# A minibinder for a 4-oxalocrotonate tautomerase family enzyme

The target is a 4-oxalocrotonate tautomerase family enzyme from Micromonosporaceae.

Target sequence: MPFIDVRIFEERLTPAVQEALVTRLSDAVGDVLGADARAQTWVVLTGAPADRWGIGGVPARPPAPAADDAGDRDTDGRDTGSQPMDSEGPER

Starting binder sequence: MSEEELYEMVVRKVEEASKRGNPEVTLPLFDEDTGRLEILRVSVDGSIEEMIALIMKLAKILLDV

The two are predicted to dock like this:
């Protein structure tokens, strides 16, 4: 059976990308090796956060500030944060 | 990465796997414009020419998405 294993930045694995990759990668097997090979193809997608990649002992991306978890808490509870601007800008 | 650079890398990786008698080909993909990285591993029976053609198609899909 054809086996395709893709390691990719976790941040890119939206549902749309996941569906497109499973379909398009399997179709490519069919285009080159035929429909029986396509029907037996396994695709596995594995995400790793972008700041967990390294090449030659060097991180592939500089560590981001804690914005990714802070993005889930863009307000520090109450207050002073640099919020999305489209809300009203009440008190800052 | 240009298509020409991709093709040369794919040919090299397929030929290396063939020399080892290993049906698995591993291809790192790097997009300098976005800094995106992917690793593509493919295990399938095929001729060297079929493997090159297949892996080129797979890699282009990954770089396009």

All structures and binding effects here are computed rather than measured, and may be mistaken.

## The second strand and its neighbors

The first variant is Glu38Phe + Leu62Phe. Glu38, on the binder's second strand, touches target Ile8 and forms a salt bridge with target Arg12, while Leu62, on its second helix, meets target Val6 and Leu21. The pair is predicted to be harmful. Phe38 loses the salt bridge, and Phe62 adds target Ile8 and Leu25 as binder Val65 loses its contacts. The rings may crowd this corner.

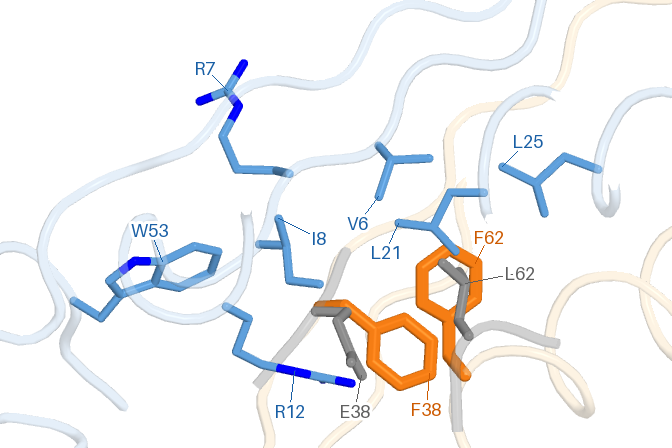
Glu38Phe + Leu62Phe near target Val6, Ile8, Arg12 and Leu21, with old side chains gray, new ones orange and target residues blue. Here and below, any dashes link polar atoms that lie close in one sampled model; some don't hold up in repeat predictions, and the text doesn't count them.

Gly35Pro + Ile39Arg alters the same strand. Gly35 grazes target Phe9, and Ile39 lies against target Trp53 while its backbone hydrogen-bonds to target Arg7. By the model, this variant is less likely to bind. Pro35 makes no lasting contact, and Arg39 keeps the backbone bond but leaves the tryptophan. Trading hydrophobic packing for a positive charge beside another arginine is a plausible cost.

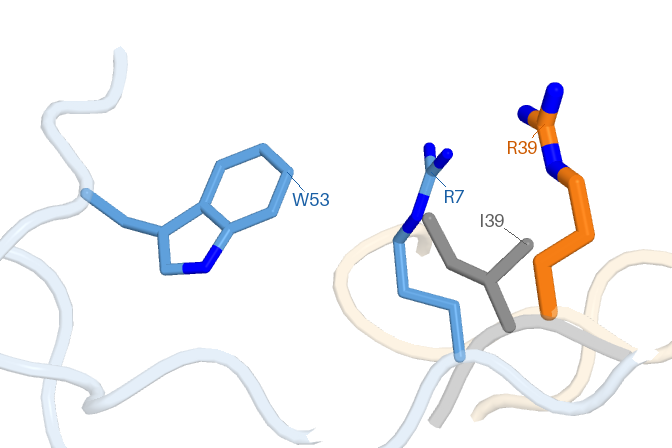
Ile39Arg beside target Arg7 and Trp53.

Phe30Arg + Glu38Ala replaces a first-strand residue with no stable target contact, along with the glutamate paired with target Arg12. The combination is predicted to be helpful and becomes the baseline, the design on which subsequent variants are built. Arg30 brushes target Ile55, and Ala38 lightly touches target Arg7, Ile8 and Trp53. These faint contacts do not explain the gain, but the salt bridge appears dispensable.

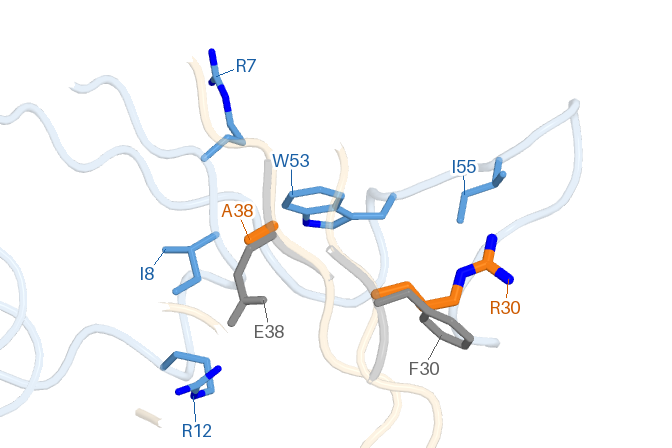
Phe30Arg + Glu38Ala near target Arg7, Ile8, Arg12, Trp53 and Ile55.

Arg30Pro + Val44Ala changes the new arginine beside target Ile55 and a loop valine resting on target Pro2. The result is less likely to bind, by the model. Ala44 still reaches target Pro2, whereas Pro30 has no consistent partner. Proline lacks a backbone NH and may disturb the first strand, though the smaller alanine could also contribute.

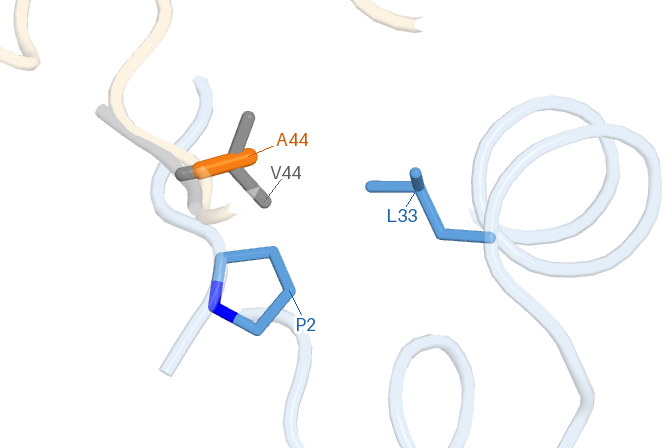
Val44Ala near target Pro2 and Leu33.

## The helix face and the paired strand

Arg36Tyr + Ser43Tyr + Leu58Ile + Ile61Trp spans both surfaces. On the strand, Arg36 lies against target Arg12 and Ser43 pairs its backbone with target Phe3. On the helix, Leu58 touches target Ile4 and Leu25, and Ile61 touches target Arg24 and Leu25. The set is predicted to be harmful. The tyrosines add packing on target Phe9 and Phe3, and Ile58 keeps its partners. Trp61, however, moves from target Leu25 toward Ala20 and Leu21, and binder Asp64 loses its salt bridge with target Arg24, suggesting a poor fit for the large ring.

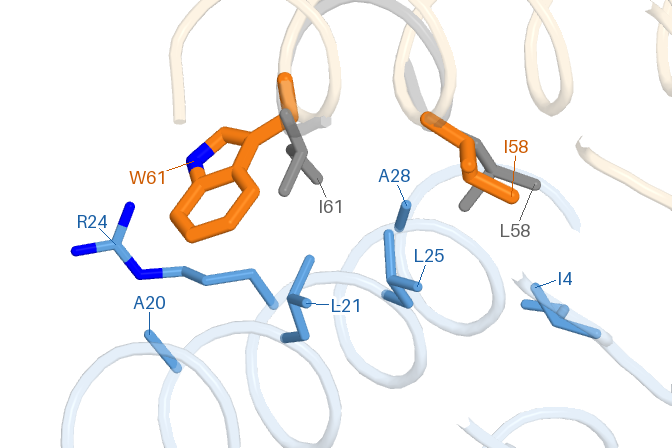
Leu58Ile + Ile61Trp near target Ile4, Ala20, Leu21, Arg24 and Leu25.

Next comes Arg41Phe + Ser43Asn + Leu54Val + Leu58Pro. Arg41 forms a salt bridge with target Asp5, and Ser43 pairs with target Phe3. Leu54 covers target Ala28, Val29 and Val32, with Leu58 a turn away on target Ile4 and Leu25. This variant is far less likely to bind, by the model. The backbone bonds survive, but salt bridges to target Asp5 and Arg24 disappear, Val54 shifts toward target Leu33, and Pro58 leaves target Ile4. Lost charge pairing and thinner hydrophobic packing probably add up.

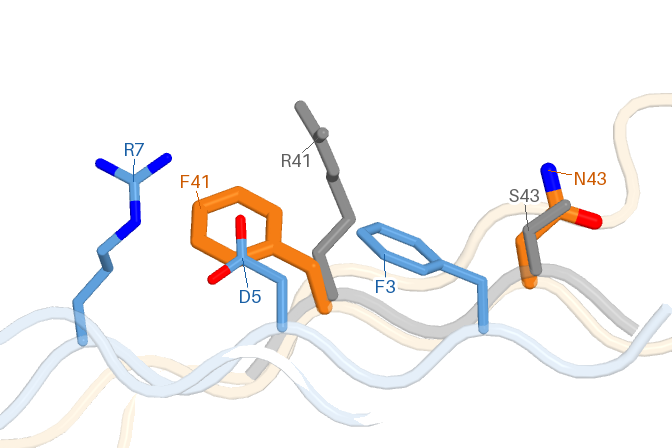
Arg41Phe + Ser43Asn beside target Phe3, Asp5 and Arg7.

In Leu37Phe + Val44Leu + Leu62Met + Asp64Asn, the strand's Leu37 starts against target Phe9, Trp53 and Ile55. Val44 touches target Pro2, Leu62 meets target Val6 and Leu21, and Asp64 pairs with target Arg24. The predicted effect is harmful. Leu44 keeps its partner and Met62 adds target Leu25, but Phe37 loses target Trp53 and neutral Asn64 disengages. Either loss could matter.

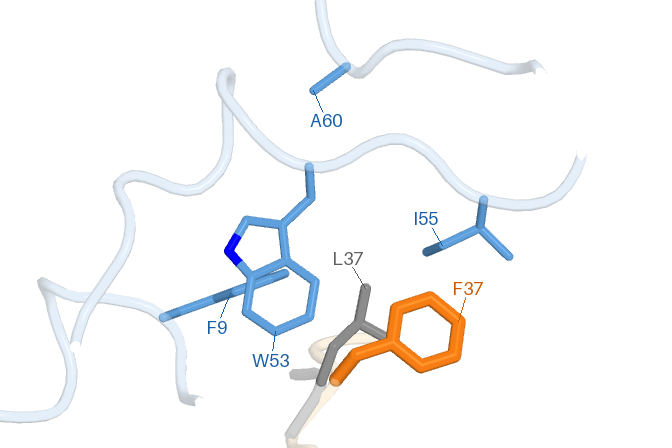
Leu37Phe near target Phe9, Trp53 and Ile55.

Leu37Pro + Leu62Ile revisits the leucine beside target Phe9, Trp53 and Ile55 and the one against target Val6 and Leu21. These substitutions are predicted to be harmless, with no clear gain, so the baseline stays. Pro37 retains the same partners, and Ile62 exchanges target Leu21 for Leu25. Both sites remain hydrophobic, which may suffice here.

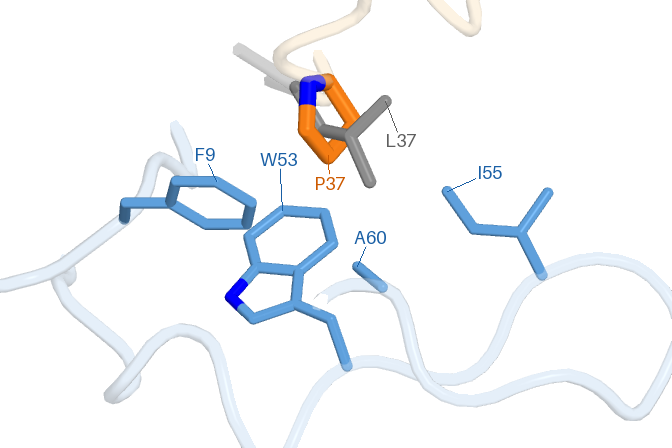
Leu37Pro near target Phe9, Trp53 and Ile55.

Arg36Tyr + Arg41Leu + Glu50Met + Ile61Met replaces the arginines facing target Arg12 and Asp5, a helix glutamate against target Val32 and Leu33, and the isoleucine on target Arg24 and Leu25. By the model, binding becomes less likely. Met50 keeps its partners, while Tyr36, Leu41 and Met61 reach additional residues, including target Phe9, Phe3 and Ala28, respectively. The extra packing perhaps cannot offset the loss of salt bridges to target Asp5 and Arg24.

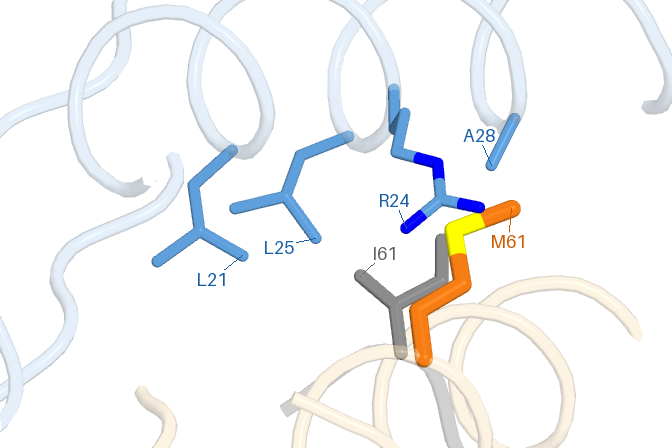
Ile61Met near target Leu21, Arg24, Leu25 and Ala28.

## The loop and the C-terminus

Gly46Ala + Val65Gln changes a loop glycine with no regular target contact and the terminal valine, which touches target Leu21 and hydrogen-bonds through its backbone to target Arg12. The pair is predicted to be harmless but no better, and is not kept. Ala46 reaches target Leu33, while Gln65 lies against target Arg12 and Leu21 without the hydrogen bond. The terminus seems to tolerate a polar side chain.

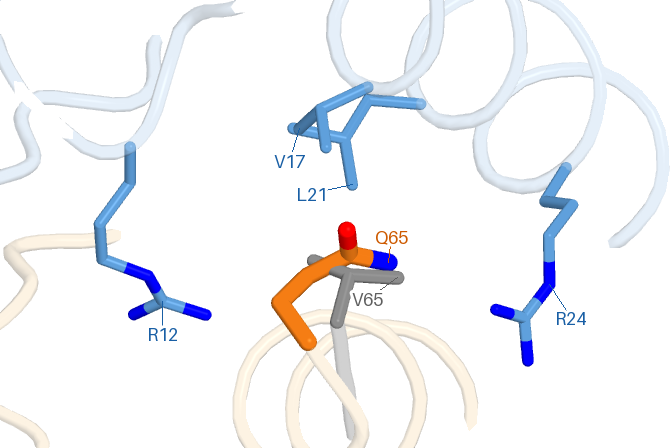
Val65Gln near target Arg12, Val17, Leu21 and Arg24.

Arg36Val + Ser43Ile + Val44Asn + Val65Arg alters residues that meet target Arg12, Phe3, Pro2 and Leu21, respectively. This variant is about as likely to bind as the baseline, by the model, and is set aside. Val36 and Asn44 keep their neighbors, and Ile43 adds packing on target Phe3. Arg65 disengages, and binder Asp64 loses its salt bridge, so gains and losses may cancel.

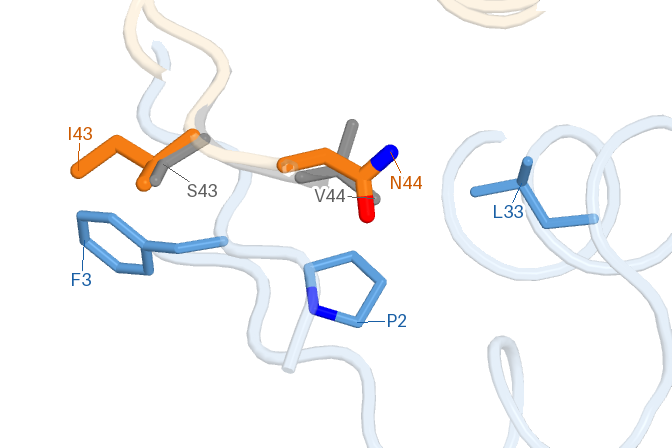
Ser43Ile + Val44Asn near target Pro2, Phe3 and Leu33.

Val44Lys + Val65Glu puts charges in place of the valines touching target Pro2 and Leu21. The change is predicted to be harmful. Lys44 adds target Leu33, and Glu65 forms a salt bridge with target Arg24 while losing the backbone bond to target Arg12. The contacts give no clear explanation, although burying charge has a cost that a salt bridge may not repay.

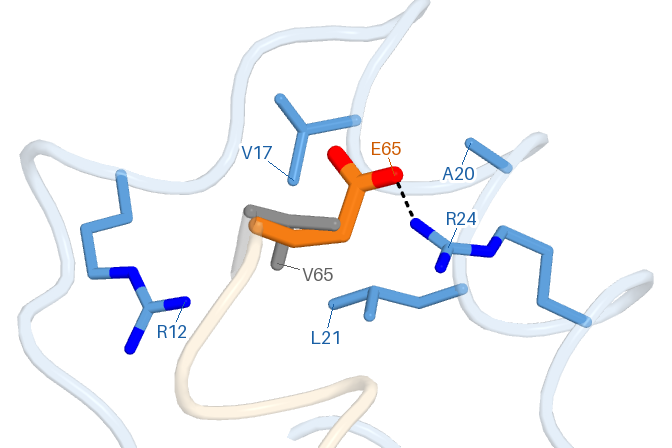
Val65Glu near target Arg12, Leu21 and Arg24.

Arg36Asp + Val65Gln reverses a positive charge close to target Arg12 and again replaces the valine on target Leu21. By the model, binding is neither more nor less likely, and the baseline stands. Asp36 gains a salt bridge with target Arg12 and touches target Phe9, while Gln65 preserves the valine's interactions. Water may screen this charge pair enough to make it unimportant.

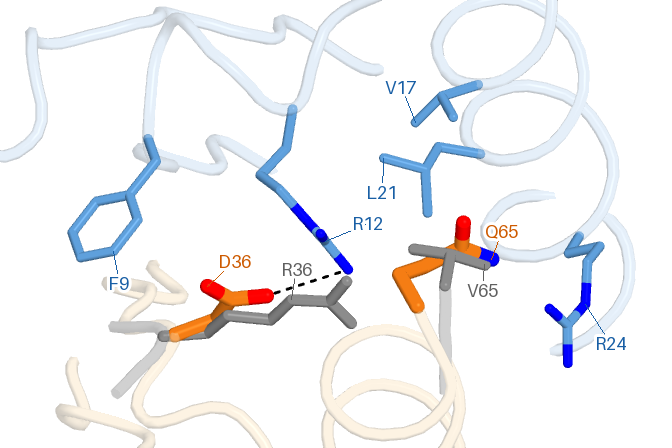
Arg36Asp + Val65Gln near target Phe9, Arg12 and Leu21.

Ile61Trp + Val65Glu combines substitutions at the helix residue on target Arg24 and Leu25 and the terminal residue on target Leu21. Together they are predicted to be very harmful. Trp61 touches only target Arg24, Glu65 retains only its backbone bond to target Arg12, and binder Asp64 loses its salt bridge. Losing contact with both target leucines probably loosens this end of the helix.

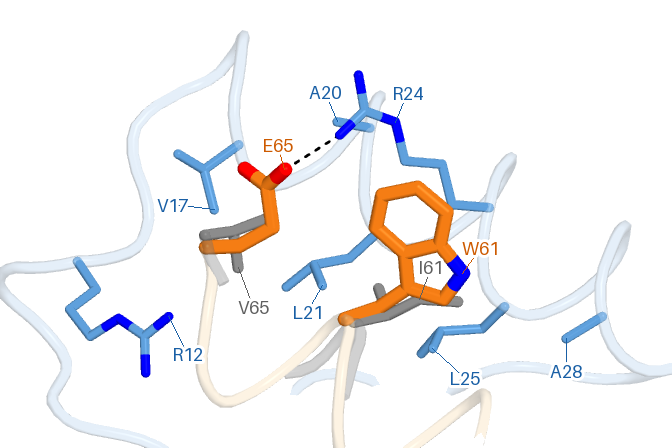
Ile61Trp + Val65Glu near target Arg12, Leu21, Arg24 and Leu25.

## Side chains across strand and helix

Ser43Ile + Lys57Arg + Leu62Ile + Val65Gln includes a helix lysine that touches target Ala28 and Val32 and forms a salt bridge with target Asp31. Ser43 pairs with target Phe3, Leu62 meets target Val6 and Leu21, and Val65 lies by target Arg12 and Leu21. This variant is more likely to bind, by the model, and becomes the baseline. Ile43 packs against target Phe3, Arg57 keeps the salt bridge, Ile62 shifts to target Leu25 while holding Val6, and Gln65 covers target Leu21. Only Lys57Arg is new, but the others have appeared separately in neutral variants, so the benefit may lie in the combination.

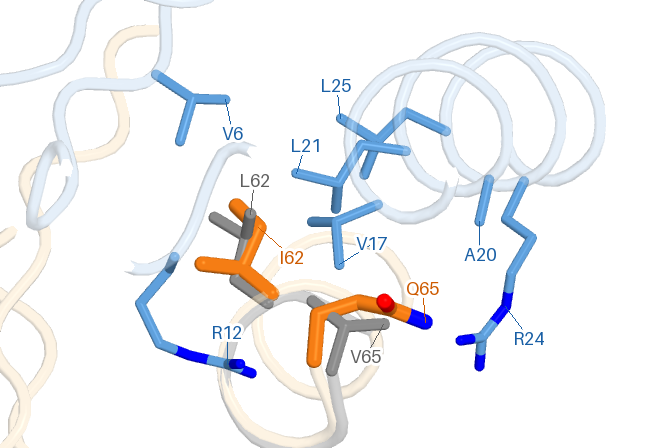
Leu62Ile + Val65Gln near target Val6, Arg12, Leu21 and Leu25.

Arg41Tyr + Gln65His replaces the arginine paired with target Asp5 and the glutamine on target Leu21. The predicted effect is harmful. Tyr41 packs against target Phe3 and Asp5, and His65 adds hydrogen bonds to target Arg12 and Arg24. The missing salt bridge to target Asp5 is a likely cause, since every variant lacking Arg41 fares worse.

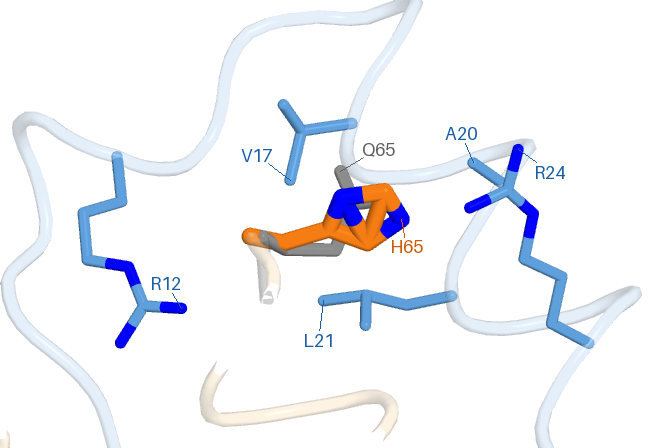
Gln65His near target Arg12, Ala20, Leu21 and Arg24.

Val44Arg + Leu54Pro changes the loop residue on target Pro2 and the helix leucine over target Ala28, Val29 and Val32. The pair is predicted to be harmless, without improving on the baseline. Arg44 only skims the target, Pro54 touches target Val32 and Leu33, and binder Glu50 loses its packing. New hydrogen bonds from binder Ile62 and Gln65 may compensate, though tolerance of a helix proline is surprising.

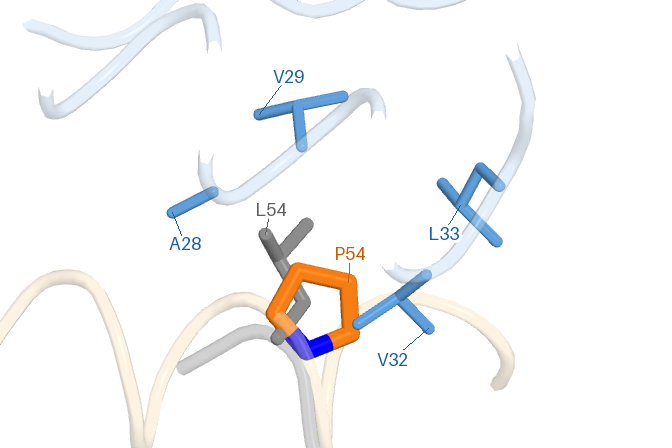
Leu54Pro near target Ala28, Val29, Val32 and Leu33.

Leu37Pro + Ile39Met + Leu54Phe + Ile62Met alters both strand residues on target Trp53, the leucine over target Ala28, Val29 and Val32, and the isoleucine on target Val6 and Leu25. By the model, this variant is much less likely to bind. Pro37 and Phe54 keep their partners, but Met39 leaves target Trp53 and Met62 leaves target Leu25. Those losses, perhaps with crowding by Phe54, could account for the drop.

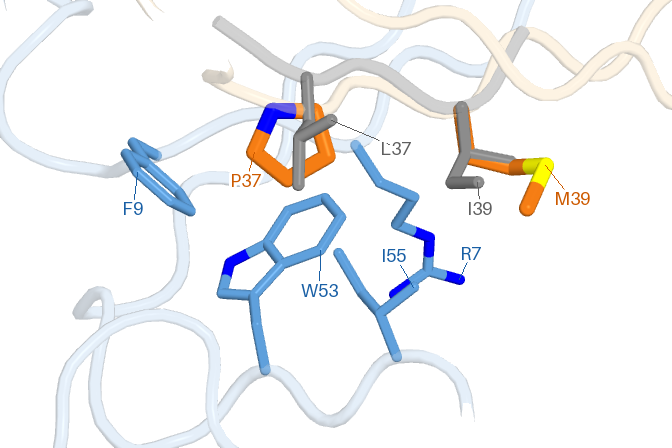
Leu37Pro + Ile39Met near target Arg7, Phe9, Trp53 and Ile55, with the old binder laid onto the new pose.

## What the target wants

The best design carries Phe30Arg + Glu38Ala + Ser43Ile + Lys57Arg + Leu62Ile + Val65Gln. It has a confidently modelled interface and is predicted to be more likely to bind than the starting binder.

Final binder sequence: MSEEELYEMVVRKVEEASKRGNPEVTLPLRDEDTGRLAILRVIVDGSIEEMIALIMRLAKIILDQ

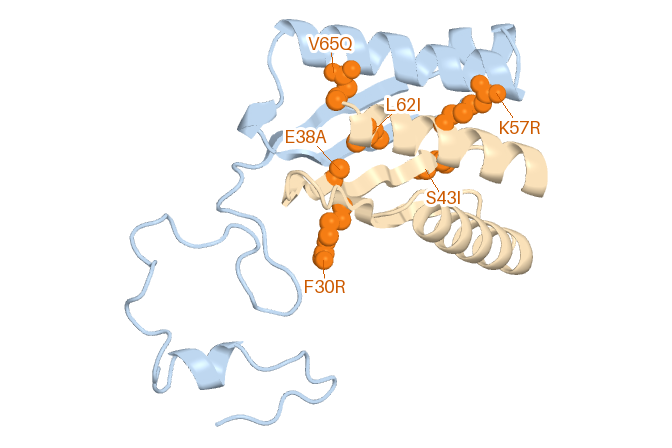
The whole final complex, with the target pale blue, the binder pale orange and side chains that differ from the start as orange spheres.

The predictions favor a strand whose backbone pairs with target Arg7, Asp5 and Phe3 through binder positions 39, 41 and 43. Along it, they favor compact hydrophobic side chains at 37 and 39 against target Trp53, alanine at 38, arginine at 41 for target Asp5, and isoleucine at 43 over target Phe3.

On the helix, they favor leucine or isoleucine at binder positions 54, 58, 61 and 62, covering target Ile4, Val6, Leu25 and the patch from Ala28 to Val32. Binder Arg57 and Asp64 complement target Asp31 and Arg24, and neutral glutamine suits position 65. Positions 36 and 44 accept several side chains.

Because the substitutions come in groups, individual preferences remain inferences. The predictions argue against removing binder Arg41 or Ile39, placing large rings at 38, 54, 61 or 62, using methionine at 61 or 62, and putting proline at 58 or glutamate at 65. An added contact or salt bridge does not by itself make predicted binding more likely.